Q: The target is a bacterial DUF433 domain-containing protein: MSTDVVRSVLVSRDPEVHSGDAVFLGTRVPVNTLVDYLKGGNTIDDFLENFPSVRRDQAMAALELLREVLLSE

The starting antibody Fv, numbered sequentially along each chain, is: VH: EVQLVESGGGLVQPGGSLRLSCAASGFNLRFSWMNWVRQAPGKGLEWVGQIKLKQNGYTTHYAESVKGRFTISRDDSKNSLYLQMNSLKTEDTAVYYCARANNEHNDLLYWGQGTTVTVSS VL: DIVMTQTPLSLSVTPGQPASISCKSSQSLLDSDGNTLLNWVLQKPGQSPQRLIYEASNRYSGVPDRFSGSGSGTDFTLKISRVEAEDVGVYYCMQTLKGTTFGQGTKLEIK

A: Every structure and binding effect here is inferred by computation rather than observed.

Q: Briefly, with H: and L: marking the binder's heavy and light chains and target residues unprefixed: H:F31N, H:N103T and H:E104Y, and binding?

A: They are predicted to impair it greatly. In the parent, H:F31 rests against Y37 and G40, H:N103 hydrogen-bonds to Y37 and N50, and H:E104 to S53. The variant has no reliable pose, so its contacts are unknown.

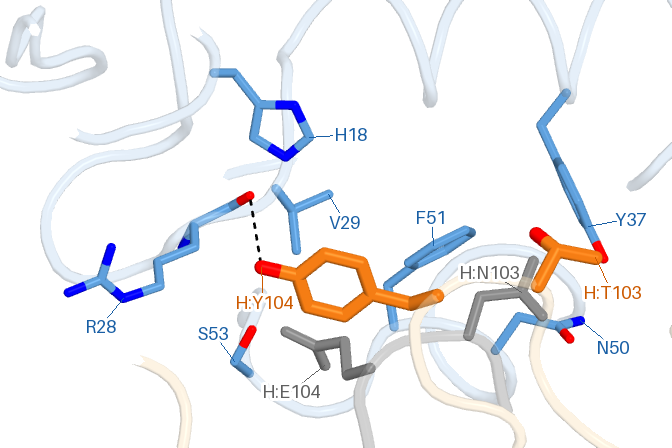
H:E104Y and H:N103T near Y37, N50 and S53, with old side chains gray, new ones orange and target residues blue. Throughout, dashed lines are the polar contacts of just the one model drawn; the text counts only contacts that most of the models share.

Q: How do H:F31I, H:E104S and L:D33M affect recognition of the target?

A: Predicted recognition suffers badly, and no dependable complex emerges. The variant gives up the ring against Y37, shortens the side chain reaching S53 and removes the charge that pairs with R28. Any of these could matter.

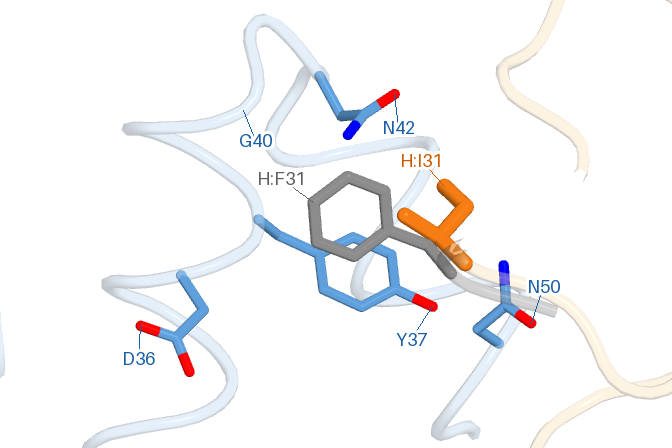
H:F31I beside Y37, G40 and N50.

Q: Say we engineer in H:S32G, H:L109I and L:Y54L. Gain, loss or no real change?

A: A large predicted loss, with no settled pose. In the parent, H:S32 grazes N50, H:L109 lies against E49 and L:Y54 against P52. Glycine may loosen its loop, while the other replacements may fit their patches poorly.

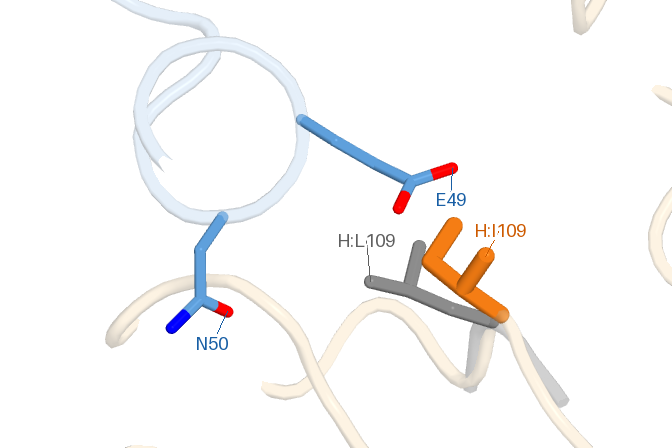
H:L109I near E49 and N50, overlaid on the parent's pose.

Q: In what direction, if any, would H:F31Y, H:S32E and H:E104Y move binding?

A: Sharply downward, by prediction, and the variant cannot be placed reliably. Position H:31 stays aromatic, but a bulky ring replaces the glutamate bonded to S53, and a new charge arrives beside N50. Their effects cannot be separated.

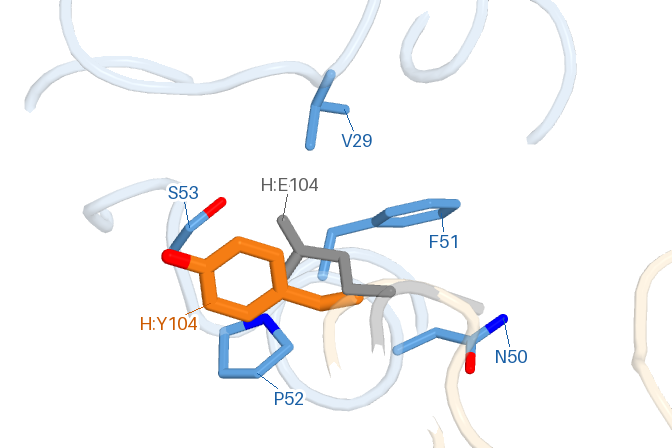
H:E104Y near F51, P52 and S53, overlaid on the parent's pose.

Q: What verdict would you give H:N103V, L:D31N and L:N35Y?

A: Favourable; predicted binding goes up, and this variant becomes the parent. H:V103 gives up the hydrogen bond to Y37 but keeps its backbone pairing with N50 and its contact with F51, a plausible partner for a nonpolar side chain. L:Y35 reaches S53, where asparagine makes no lasting contact, while L:31 stays out of the interface.

Nearby, H:N102 gains a hydrogen bond to the E49 backbone but leaves P52, and H:E104 gains a backbone bond to N50 as H:F31 loses one. The credit belongs to the three mutations as a set.

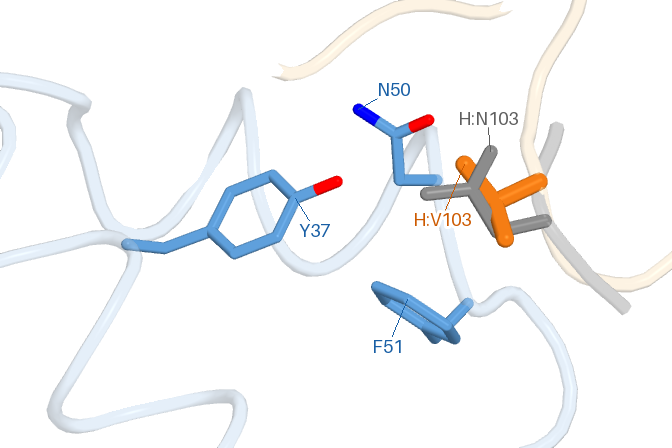
H:N103V beside Y37, N50 and F51.

Q: For the variant with H:Q55K, H:N102S and H:D107L, indicate the direction of any change.

A: Upward: modelled binding improves, and all three carry forward. H:L107 settles against P52, which aspartate only skims, and leucine plausibly suits that nonpolar ring better. H:S102 still touches N50 but lacks the bond to E49. Neither residue at H:55 holds a steady contact at this stage.

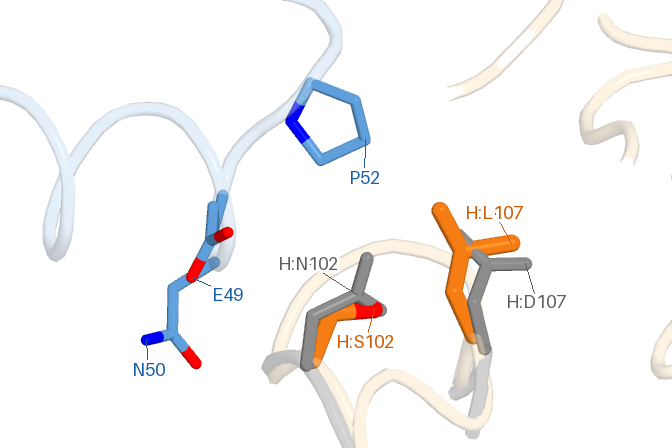
H:N102S and H:D107L near E49, N50 and P52.

Q: Briefly: H:A101E, H:S102A and L:D33L, and binding?

A: They are expected to impair it severely, leaving no trustworthy pose. Leucine cannot keep the L:D33 salt bridge to R28, and H:102 loses its hydroxyl beside N50. At H:101, where alanine just brushes N50, glutamate might crowd the site or repel E49.

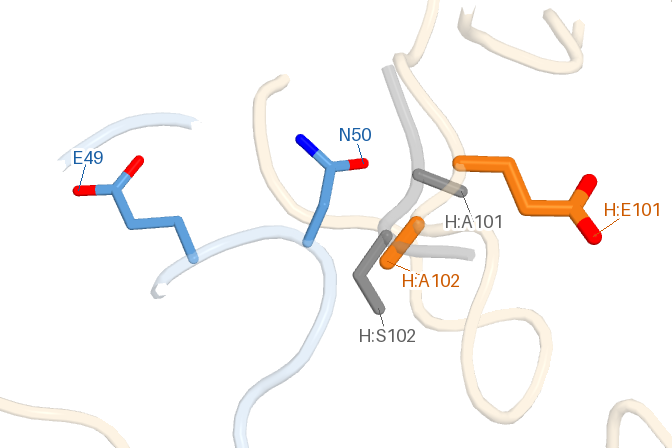
H:S102A and H:A101E beside E49 and N50.

Q: Help me understand the effect of H:L109D, L:D33S and L:Y35F on recognition.

A: Computed recognition suffers greatly. With no clear pose the reasons are tentative: H:L109D puts a negative charge where leucine meets the acidic E49, and L:D33S removes the charged partner of R28. L:Y35F keeps the ring at the position facing S53 but drops its hydroxyl.

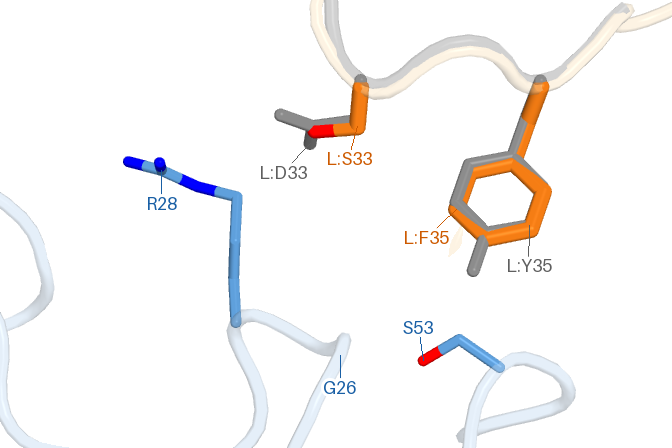
L:Y35F and L:D33S near G26, R28 and S53, overlaid on the parent's pose.

Q: Say we introduce H:F31M, H:V103Y and L:Y54F. Gain, loss or no real change?

A: A large predicted loss. H:M31 still touches Y37 but loses the backbone hydrogen bond to it, along with the packing against G40 and N42. H:Y103 keeps valine's contacts with N50 and F51, and L:F54 skims P52 as tyrosine does. That suggests a flat ring covers the Y37 patch better than a flexible chain, though the extra bulk at H:103 may also cost something.

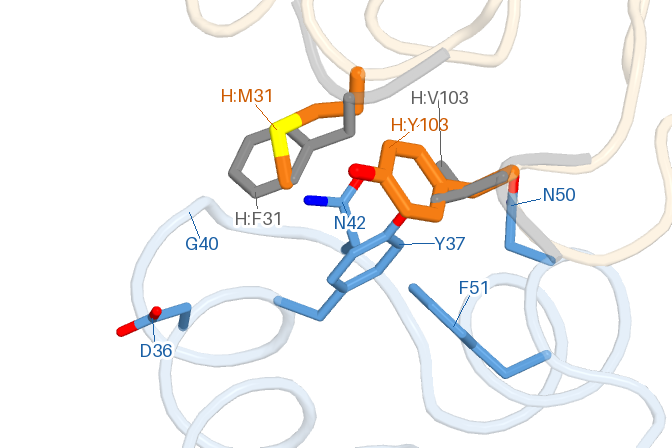
H:F31M and H:V103Y near Y37, G40, N42, N50 and F51.

Q: Which way, if any, would H:F31L, H:V103N and H:E104Q move binding?

A: Far downward in the prediction, with no reliable placement. The ring against Y37 goes, and the side chain against F51 turns polar again. Glutamine has glutamate's length but no charge, so it may accept hydrogen bonds from S53 less strongly.

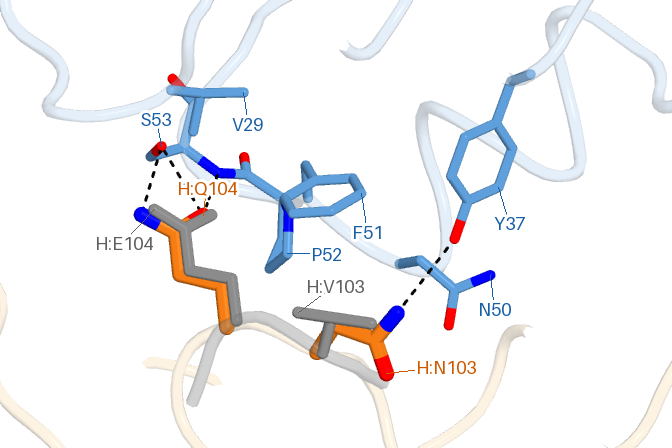
H:E104Q and H:V103N near N50, F51 and S53.

Q: What is your verdict on H:R30G, H:L53D and L:L97V?

A: Favourable; computed binding rises, making this the new parent. H:R30 only brushes G40, the other two old residues have no lasting target contact, and neither does any replacement. H:N28 even loses a hydrogen bond to N42, so the contacts do not explain the gain.

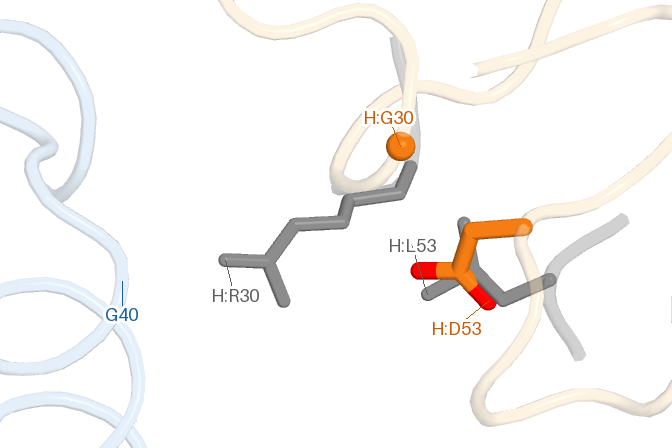
H:R30G and H:L53D with the target's G40.

Q: For the variant with H:S102G, H:V103N and L:A56V, which way does binding go?

A: Downward: predicted binding deteriorates greatly, and the pose is uncertain. In the parent, H:S102 and H:V103 both lie against N50, and the valine also meets F51. Glycine followed by asparagine could make this stretch too flexible to hold its backbone pairing. L:A56 has no steady contact, though an indirect effect is possible.

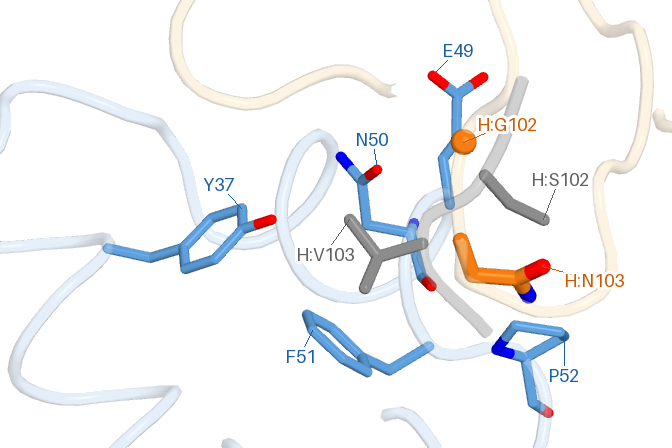
H:V103N and H:S102G near N50 and F51, overlaid on the parent's pose.

Q: Briefly: H:L107V, H:L109F and L:Y54W, and binding?

A: They are predicted to impair it. The shorter H:V107 no longer holds P52, although L:W54 now leans on that proline. H:F109 stays against E49, but neighbouring H:Y110 loses both its hydrogen bond and its packing there, perhaps displaced by the larger ring. L:Y35 also shifts from S53 to R28. The new contacts apparently fail to repay the losses.

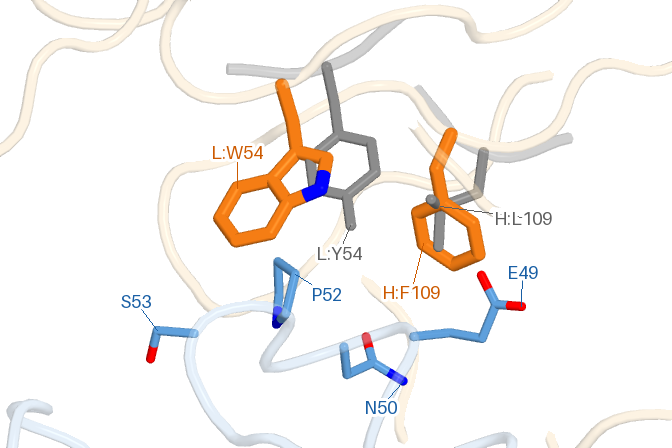
H:L109F and L:Y54W near E49, P52 and S53.

Q: What do H:A101Y, H:L107F and L:Y35Q do to recognition?

A: Modelled recognition suffers heavily, and no convincing pose remains. Large rings replace the small alanine beside N50 and the leucine on P52, which may overfill the interface. L:Y35Q also removes the ring resting on S53.

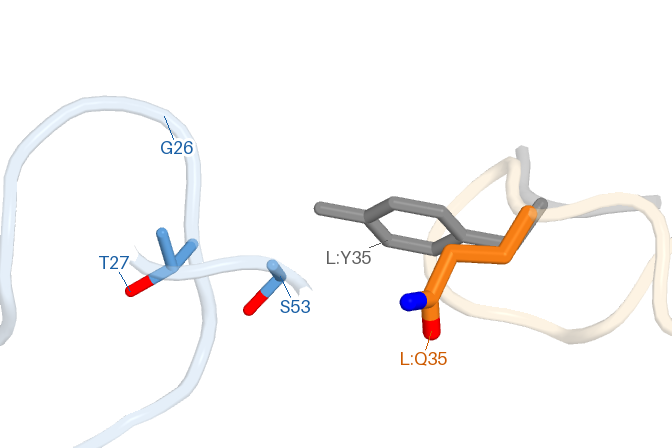
L:Y35Q near G26, T27 and S53, overlaid on the parent's pose.

Q: Suppose we make H:E104D, H:L109Y and L:Y35N. Gain, loss or no real change?

A: A large computed loss, with the placement unresolved. Aspartate keeps the charge at H:104 but is one carbon shorter and may fall short of S53. L:35 loses its ring against that same serine, and tyrosine at H:109 may crowd E49.

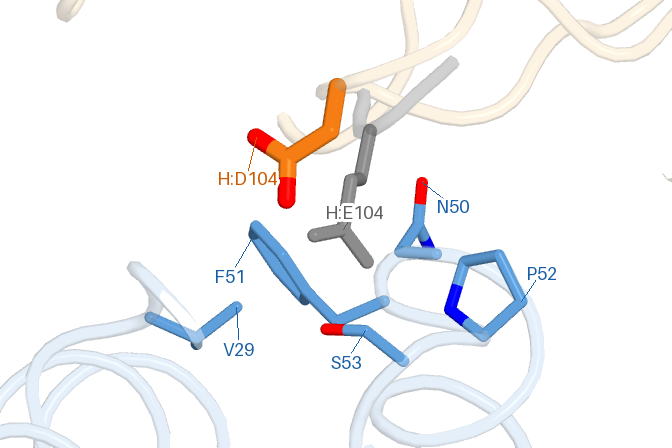
H:E104D near F51, P52 and S53, overlaid on the parent's pose.

Q: In what direction, if any, would H:L29F, H:W33V and H:Y58G move binding?

A: Upward, by prediction, and the mutations are kept. None of these positions touches the target steadily, before or after. Elsewhere, H:N28 gains packing against N42 and H:F31 loses its backbone bond to Y37. The loops may settle differently, but the contacts offer no clear explanation.

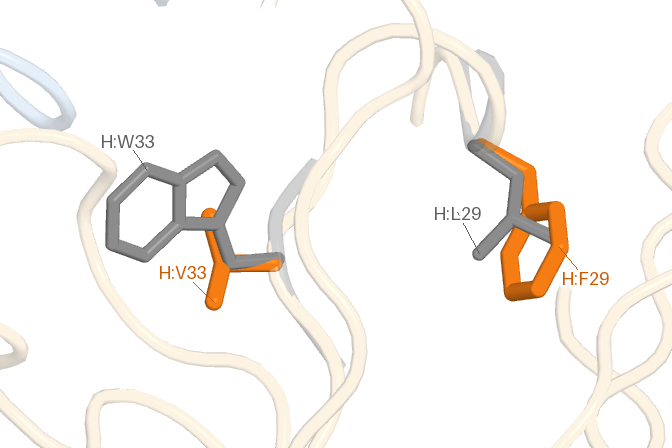
H:L29F and H:W33V, with no target residue close enough to show.

Q: Which design is best overall?

A: That last variant, predicted to bind far better than the start: VH: EVQLVESGGGLVQPGGSLRLSCAASGFNFGFSVMNWVRQAPGKGLEWVGQIKDKKNGGTTHYAESVKGRFTISRDDSKNSLYLQMNSLKTEDTAVYYCARASVEHNLLLYWGQGTTVTVSS VL: DIVMTQTPLSLSVTPGQPASISCKSSQSLLNSDGYTLLNWVLQKPGQSPQRLIYEASNRYSGVPDRFSGSGSGTDFTLKISRVEAEDVGVYYCMQTVKGTTFGQGTKLEIK

It carries H:L29F, H:R30G, H:W33V, H:L53D, H:Q55K, H:Y58G, H:N102S, H:N103V, H:D107L, L:D31N, L:N35Y and L:L97V, and its interface is modelled with confidence.

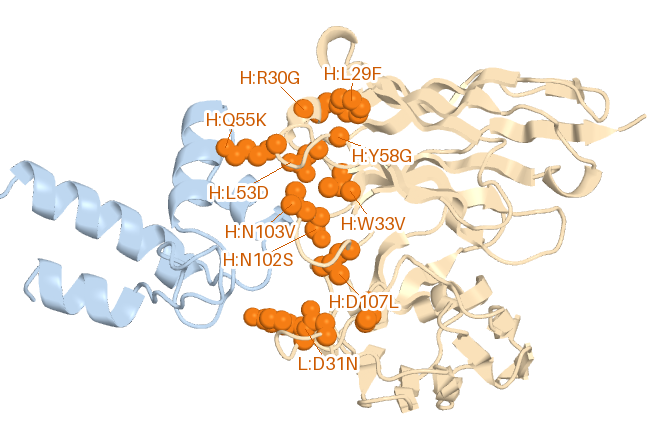
The final complex, with the target pale blue, the binder pale orange and side chains that differ from the start as orange spheres.

Q: What does this target want from a binder?

A: The predictions favour a third heavy-chain binding loop that follows the target from E49 to S53. That means backbone pairing with N50, a small H:S102, a compact nonpolar H:V103 against F51, glutamate at H:104 bonding to S53, and leucine at H:107 on P52. Around E49, they favour packing from H:L109, a hydrogen bond from H:Y110, and positive charges from H:R100 and L:R51.

At the edges, the preferred design has aromatic H:F31 on Y37 and G40, polar H:N28 bonded to the G40 backbone, and the L:Y35 ring on S53. Salt bridges join L:D33 to R28 and, in the final model, H:K55 to D36.

Every variant that replaces H:F31, H:E104, H:L109, L:D33 or L:Y54, or enlarges H:A101, is predicted to bind worse, even when the swap is conservative. Because the mutations come in groups, these are cautions rather than proof about single residues. Overall, the predictions favour leaving those positions alone and adding well-fitting packing beside them.